# Nanobody substitutions at the interface with a Psychrobacter DUF3168 domain-containing protein

The target is a DUF3168 domain-containing protein from Psychrobacter.

Target sequence: MDASKLIKSVLDPIVAGRVYPLKVPETAAAIVKGKPYIVYTPITSIDITTDDGHTGHERVPIQIDVYATTYGEANDTMKLALKQISNNIEGAAFDGRSPFPDPDLYRQTADIRIWGTIF

Starting nanobody, numbered sequentially like the target: QVQLVESGGGLVQAGGSLRLSCTASGYGYDIIDNAWYRQAPGKERELVAAILGTDDPYYADSVKGRFTISRDNTKNTVSLQMDSLKPEDTAVYYCNAVMEKSGYFGYYEFWGQGTQVTVSS

Computed backbone of the complex, before any changes:
């Protein structure tokens, strides 16, 4: 499964499908601000060799950002996001999370690594 | 290549109804969001209605209660049911889709060519 579709499909149920790669589209930007939403961003693509050589899969590092109107909502949504990833993506690894300053919203960021295909 | 094909526009008397339809085609793309915009002559394009992900629909105040947006994901089709039409609804209506391409990080935004809706008094 490609990495972008995999992460979106796993996270969609948390925020009614308000899960976007890279950035929120202009059409959606004003509408989503009153509701929690998630943005995910690939950091780099690293080809990892296993015991049987080239596997055809990549270990994809992804930054997960949750935005919400309150700190508690952002924190709780991120907890759910990481739980969904852990429960539904085999071999997912978590590198940390923290709040991140944003002028208008509360933001939580987390770094993960998943197995997937990226083009 | 993604193509959005709109239909259902036309001339209608005030108080009447029209149903706009927009079908997206494009191998390897999945719809994230749908919207309808409109533009009257000499005015800026304005958002009329939208479905973001699986959330409840959004409507501009000027059309709330009269227009209904719906989506059929099995046919990649979004529709706008327009009831109780008024002359001020006269505009070119544009379909908008935000789509994800398989294997790529990012979204792509596409627009239809527009369909004319004219409401006579």
């Amino acid at each position: 499964m490609d990495a972008s579709k995999l992460i979106k499909s796993v996270l969609d149920p948390i925020v009614a499908g308000r899960v976007y790669p890279l950035k929120v589209p202009e059409t959606a930007a004003a509408i989503v601000k009153g509701k929690p939403y998630i943005v995910y961003t690939p950091i780099t693509s690293i080809d990892i060799t296993t015991d049987d050589g080239h596997t055809g899969h990549e270990r994809v590092p992804i930054q997960i950002d949750v935005y919400a109107t309150t700190y508690g909502e952002a924190n709780d949504t991120m907890k759910l996001a990481l739980k969904q990833i852990s429960n539904n993506i085999e071999g997912a690894a978590f590198d940390g999370r923290s709040p991140f300053p944003d002028p208008d919203l509360y933001r939580q960021t987390a770094d993960i690594r998943i197995w997937g295909t990226i083009f | 290549q993604v193509q959005l094909v709109e239909s259902g526009g036309g001339l209608v008397q005030a108080g009447g109804s029209l149903r706009l339809s927009c079908t997206a085609s494009g191998y390897g793309y999945d719809i994230i969001d749908n919207a309808w915009y409109r533009q009257a002559p000499g005015k800026e394009r304005e958002l009329v209605a939208a479905i973001l992900g699986t959330d409840d629909p959004y409507y501009a105040d000027s059309v709330k209660g009269r227009f209904t947006i719906s989506r059929d994901n099995t046919k990649n089709t979004v529709s706008l049911q327009m009831d109780s039409l008024k002359p001020e609804d006269t505009a070119v209506y544009y379909c908008n889709a935000v789509m994800e391409k398989s294997g790529y990080f990012g979204y792509y935004e596409f627009w239809g060519q527009g369909t004319q809706v004219t409401v006579s008094s």

All structures and effects described here are computational predictions of the binding interface, not measurements.

## 1. L52→T

With L52→T in CDR2, the modelled interaction gets much stronger. Leucine rests against target A28 and I31, whereas threonine hydrogen-bonds to the backbone of target A16 and touches G17. A small polar side chain probably suits this exposed backbone better. Elsewhere, binder A50 meets target I31, while binder D55 loses its salt bridges to target R18 and K35. This mutant becomes the reference, the design that subsequent substitutions build on and are compared with.

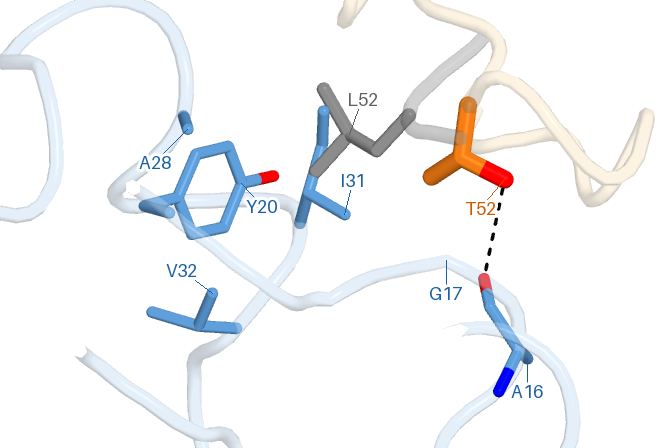
L52→T near target A16, G17, A28 and I31, with the old side chain gray, the new one orange and target residues blue. Only one of the repeated predictions is pictured each time, with dashes for its possible hydrogen bonds; the description keeps to bonds found in a majority of the models.

## 2. G28→W

G28→W in CDR1 leaves the modelled interaction essentially unchanged. Neither residue makes steady contact with the target, so the large ring apparently has nothing to engage. The reference keeps glycine.

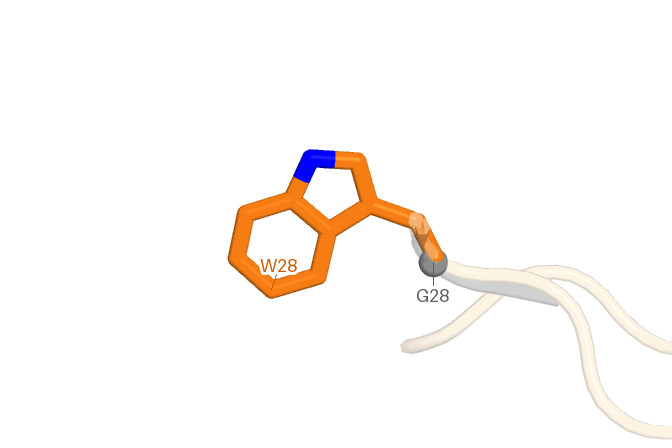
G28→W, with no target residue close enough to be drawn.

## 3. D56→N and G103→A

When D56→N in CDR2 accompanies G103→A in CDR3, the modelled interaction gets weaker. Asparagine stays against target A16 and adds a hydrogen bond to its backbone. Alanine preserves the backbone hydrogen bonds to target D2 and F119 and adds contact with I118 and F119. Binder E100, however, now lies near the like-charged target D2, and binder T54 loses packing against target A16. These shifts may outweigh the gains, but neither substitution can be singled out, and both are discarded.

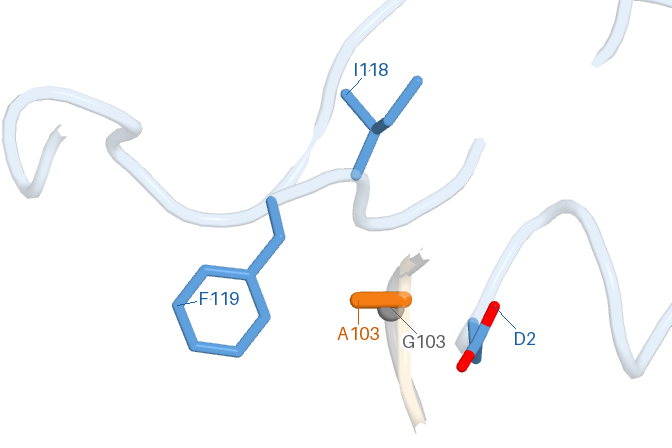
G103→A beside target D2, I118 and F119.

## 4. D56→W and Y107→M

Pairing D56→W with Y107→M in CDR3 makes the modelled interaction much weaker. Tryptophan still touches target A16, and methionine retains tyrosine's contacts with target K23 and P25 while reaching P21. Binder S102 loses its hydrogen bond to target K5. Bulk at 56 or the missing ring at 107 could be responsible, though the contacts hardly explain so large a drop. Neither is kept.

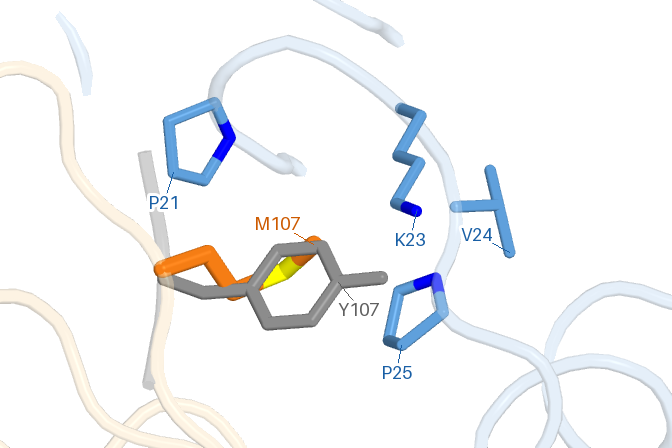
Y107→M beside target P21, K23, V24 and P25.

## 5. G103→M

The modelled interaction holds steady with G103→M. The backbone hydrogen bonds to target D2 and F119 persist, and methionine adds contact with D2, T117 and F119, while binder W111 loses touch with target T27. Position 103 evidently has room for a side chain but gains little from this one, so glycine stays.

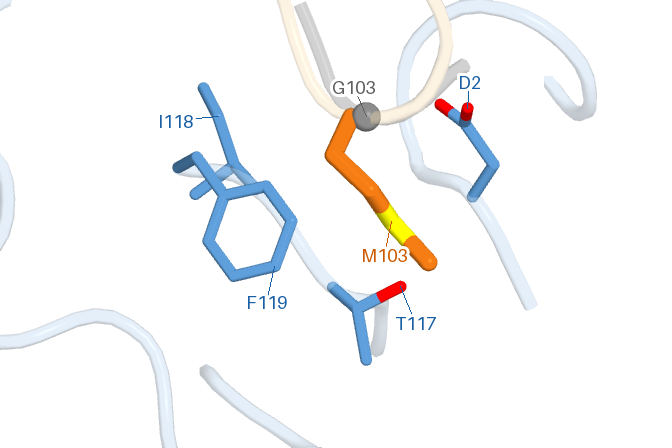
G103→M among target D2, T117, I118 and F119.

## 6. D56→S

D56→S makes no appreciable difference to the modelled interaction. Serine only grazes target A16, and the contact between binder W111 and target T27 again disappears. In this reference, aspartate merely leans on A16 and forms no salt bridge, which may be why a small polar replacement costs little. The reference is unchanged.

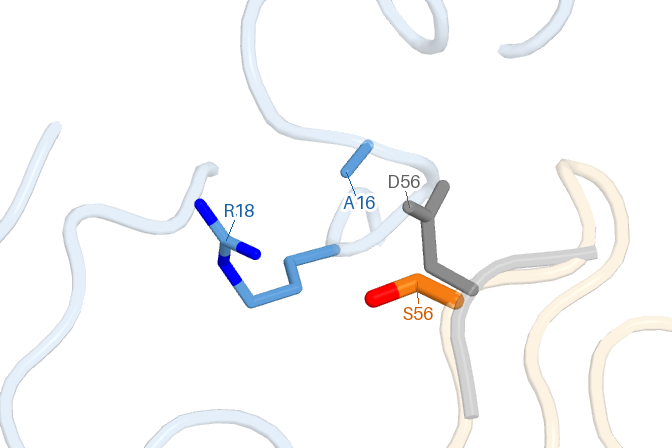
D56→S near target A16 and R18.

## 7. T54→Y

After T54→Y in CDR2, the modelled interaction gets stronger. Threonine touches target D12, A16 and G17 and hydrogen-bonds to the backbone of the latter two. Tyrosine gives up these bonds but covers the same residues and extends to P13, suggesting that a longer side chain suits this helix end and loop. Binder Y58 also regains contact with target I31, while binder W111 leaves target T27. The mutant becomes the reference.

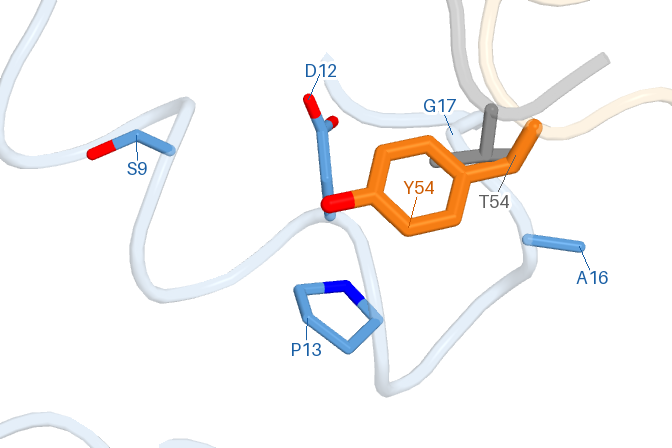
T54→Y alongside target D12, P13, A16 and G17.

## 8. T52→R and G103→R

With T52→R and G103→R together, the modelled interaction gets much weaker, and the nanobody can no longer be placed reliably. In the reference, T52 fits against target A16, G17 and I31, and the G103 backbone bonds to target D2 and F119. Since position 103 accepts methionine, crowding at 52 is a plausible cause, but the effects are not separated. Both are dropped.

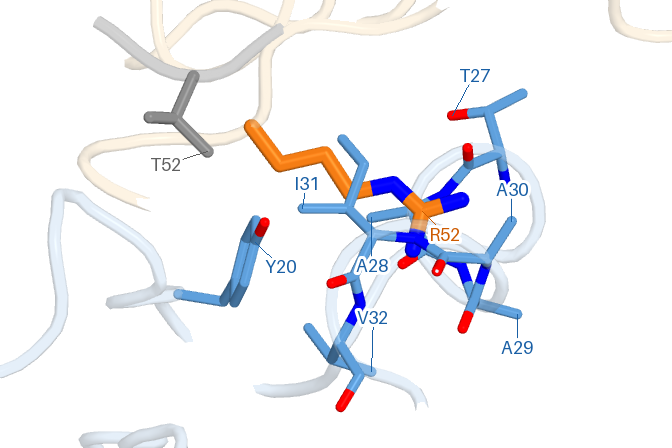
T52→R, laid onto the reference pose, near target Y20, A28, I31 and V32.

## 9. T52→Y and S102→I

Combining T52→Y with S102→I in CDR3 leaves the modelled interaction much weaker, with no dependable binding orientation. The pair removes the hydroxyls that bond to the target A16 backbone and to target K5, respectively. Tyrosine may also be too large for position 52, although either substitution could do the damage. The reference stands.

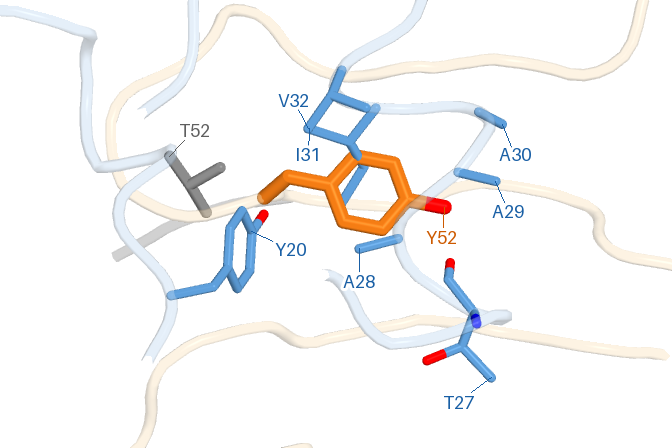
T52→Y, superimposed on the reference pose, near target Y20, A28, I31 and V32.

## 10. D33→F

The modelled interaction gets much weaker with D33→F in CDR1. Aspartate hydrogen-bonds to target Y20 and touches I31. Phenylalanine cannot form that bond and lies against target T27, A28 and I31 instead. The new nonpolar contact apparently cannot replace a polar partner for Y20, and aspartate is retained.

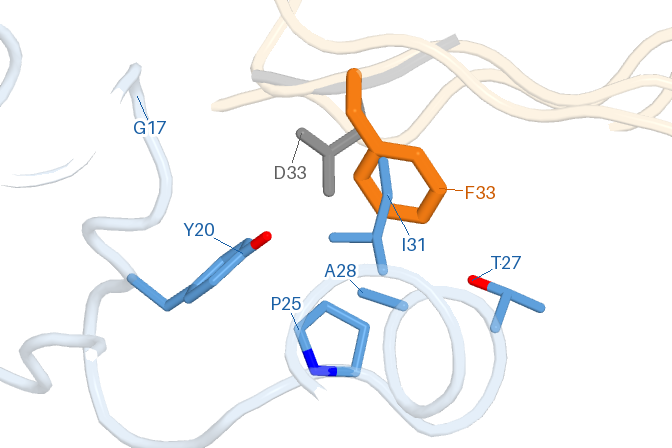
D33→F among target Y20, T27, A28 and I31.

## 11. D56→M

Under D56→M, the modelled interaction gets weaker. In the present reference, unlike the one used for D56→S, aspartate forms salt bridges with target R18 and K35. Methionine keeps only the contact with A16. Binder D33 and Y58 also lose target I31, and binder Y54 loses target G17. Removing the charge probably loosens this region, so D56 remains.

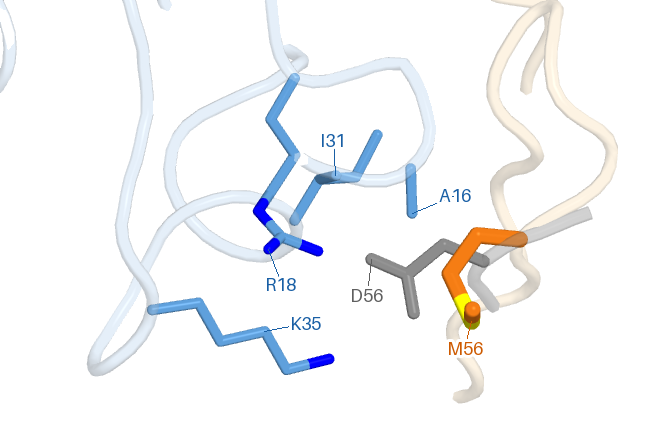
D56→M near target A16, R18, I31 and K35.

## 12. Y54→E

Y54→E leaves the modelled interaction about as strong as before. Glutamate still lies along target D12, A16 and G17, although it misses P13 and brings a like charge close to D12. Neither the ring nor the P13 contact therefore seems essential, and the advantage over threonine may come from length. Tyrosine stays in the reference.

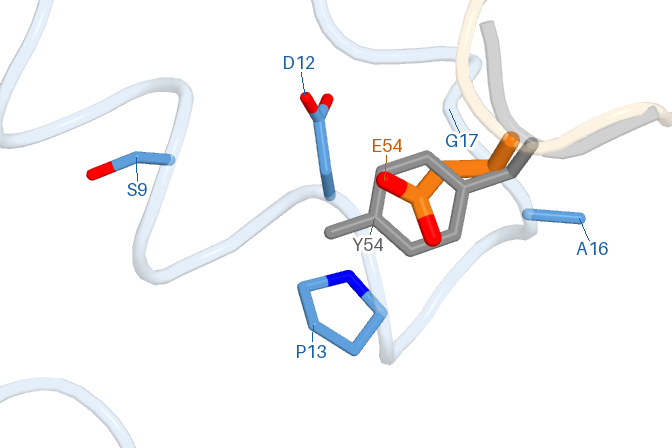
Y54→E alongside target D12, P13, A16 and G17.

## 13. T52→I and Y58→A

With both T52→I and Y58→A in CDR2, the modelled interaction gets weaker. Isoleucine loses the hydrogen bond to target A16 and contacts A28 and I31, as the original leucine did. Alanine keeps target I31 but no longer reaches A30. Neighbouring contacts also shift back toward the starting arrangement: binder D55 pairs with target R18, and binder A50 leaves target I31. This fits a need for a hydroxyl at 52, though the lost ring at 58 may contribute. Neither is adopted.

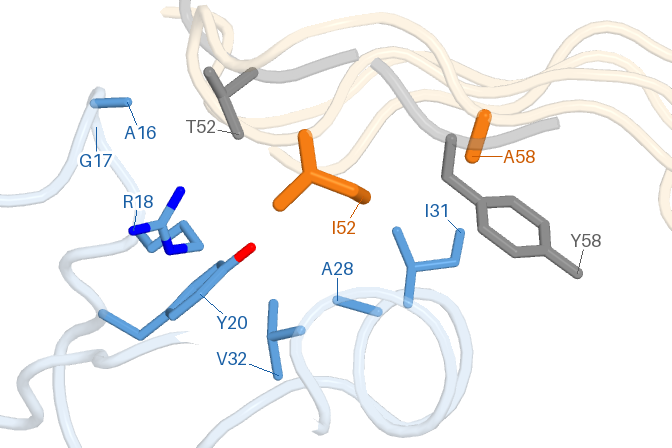
T52→I and Y58→A near target A16, G17, A28 and I31.

## 14. D56→G

D56→G makes the modelled interaction weaker. Glycine forfeits the salt bridges to target R18 and K35 and the contact with A16, merely brushing K35. Binder Y58 also loses target I31. As with methionine, the missing carboxylate is a likely cause, and aspartate is kept.

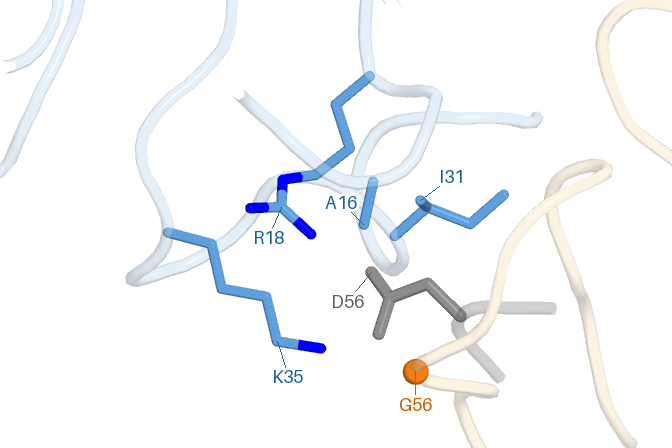
D56→G near target A16, R18, I31 and K35.

## 15. Y104→V

Little changes in the modelled interaction with Y104→V in CDR3. Tyrosine rests on target F119, whereas valine makes only marginal contact with S4. The contact with the target's C-terminal ring thus appears dispensable, but the reference keeps tyrosine.

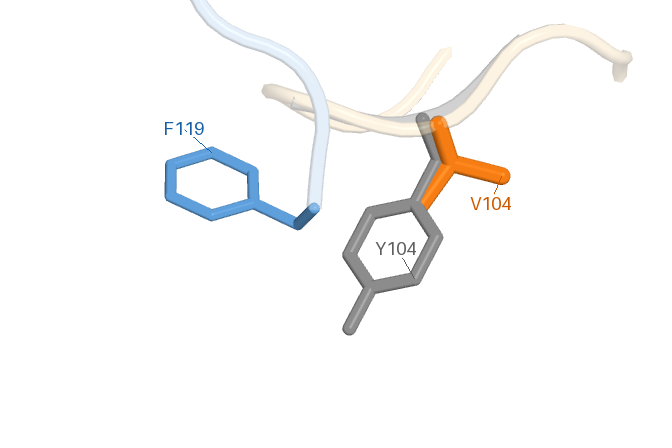
Y104→V near target F119.

## 16. E100→L and Y107→W

When E100→L joins Y107→W in CDR3, the modelled interaction gets stronger. Leucine gives up glutamate's hydrogen bond to target S4 but extends its contact from K5 to K8 and P21, where proline and the lysines' hydrocarbon stems offer nonpolar surface. Tryptophan keeps target K23 and P25, adds P21 and hydrogen-bonds to the K23 backbone.

Binder F105 also gains target P21 and a backbone hydrogen bond to S4, while binder I32 leaves P21 and binder G103 loses its bond to target F119. Fuller coverage around P21 may explain the gain, though neither substitution can be credited alone. Both enter the reference.

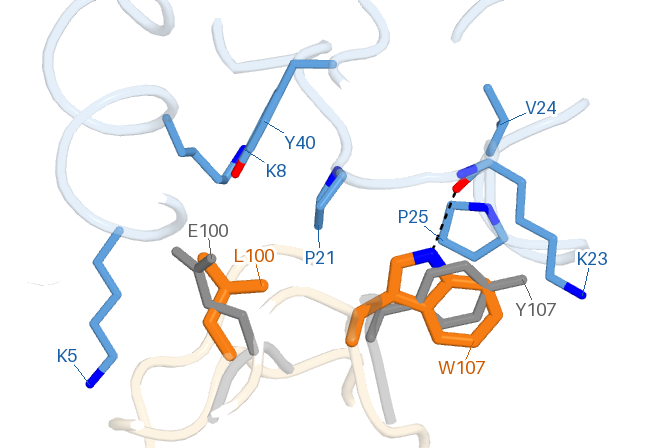
E100→L and Y107→W around target K5, K8, P21, K23 and P25.

## 17. F105→Y

F105→Y in CDR3 has no clear effect on the modelled interaction. Phenylalanine sits in a largely hydrophobic site formed by target S4, P21, L22, Y40, T41, P42, I62 and I118. Tyrosine retains only L22 and P42, and the contacts do not explain why this costs so little. Phenylalanine is retained.

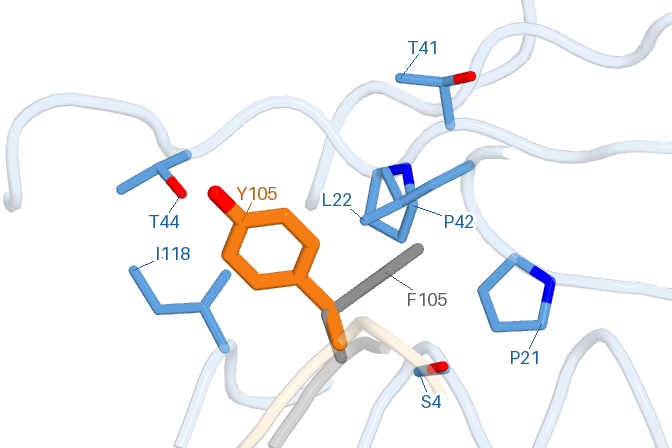
F105→Y among target S4, P21, L22, P42 and I118.

## 18. D30→T

The modelled interaction stays level with D30→T in CDR1. A hydrogen bond replaces the salt bridge to target K5, and binder D56 loses some contact with target K35. A neutral polar partner seems sufficient for K5. The reference is unaltered.

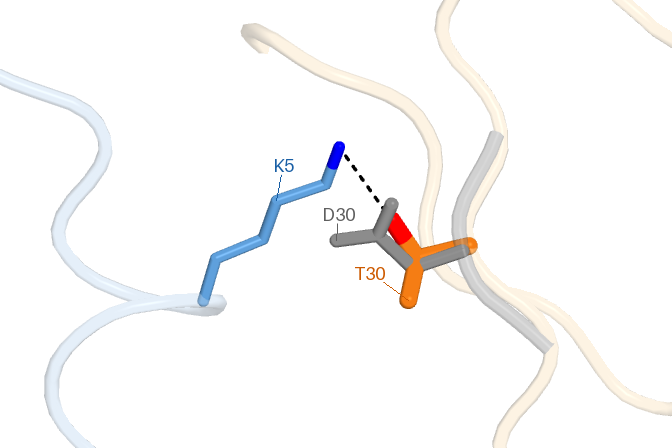
D30→T beside target K5.

## 19. T52→S

With T52→S, the modelled interaction gets weaker. Serine preserves the hydrogen bond to the target A16 backbone but loses contact with G17 and I31. Binder Y58 also loses target I31, although binder D33 gains it. Threonine's methyl group therefore appears to matter alongside its hydroxyl, and T52 is kept.

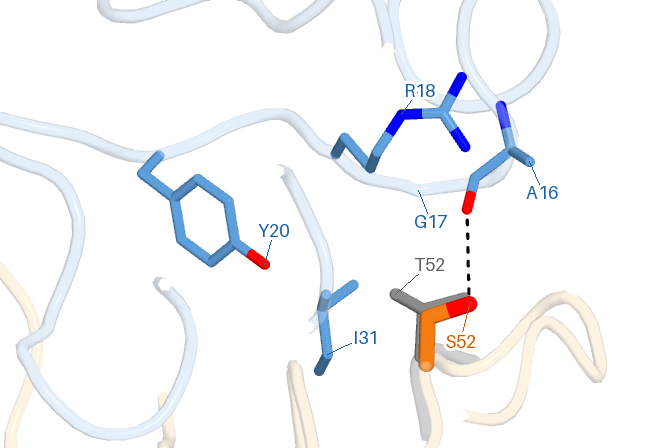
T52→S near target A16, G17 and I31.

## The resulting design

The best design is mutant 16, which carries L52→T, T54→Y, E100→L and Y107→W. Its modelled interaction is much stronger than that of the starting nanobody, and its interface is predicted with confidence.

Final sequence: QVQLVESGGGLVQAGGSLRLSCTASGYGYDIIDNAWYRQAPGKERELVAAITGYDDPYYADSVKGRFTISRDNTKNTVSLQMDSLKPEDTAVYYCNAVMLKSGYFGWYEFWGQGTQVTVSS

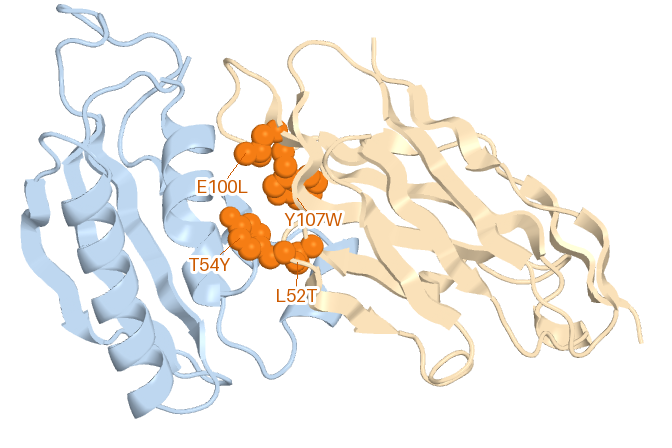
The final complex, with the target pale blue, the nanobody pale orange and side chains that differ from the start as orange spheres.

## What the target wants from a binder

Around the target's A16–G17 loop, the predictions favor threonine at binder position 52, small enough to fit while supplying both a hydroxyl and a methyl group. They also favor a longer side chain at 54, where tyrosine and glutamate perform similarly, and aspartate at 56 once it can reach target R18 and K35. Binder D33 supplies a hydrogen-bond partner for target Y20.

In CDR3, the favored pairing is leucine at 100 and tryptophan at 107, covering target P21 and nearby residues. An aromatic ring at 105 sits against target L22 and P42, although only aromatic residues are examined there. Binder positions 28, 30, 103 and 104 tolerate the single substitutions tried, without predicted benefit.

The predictions argue against phenylalanine at 33, methionine or glycine at 56, and leucine or serine at 52. Isoleucine, arginine and tyrosine at 52, and the loss of the ring at 107, also look unfavorable, though that evidence comes only from paired substitutions.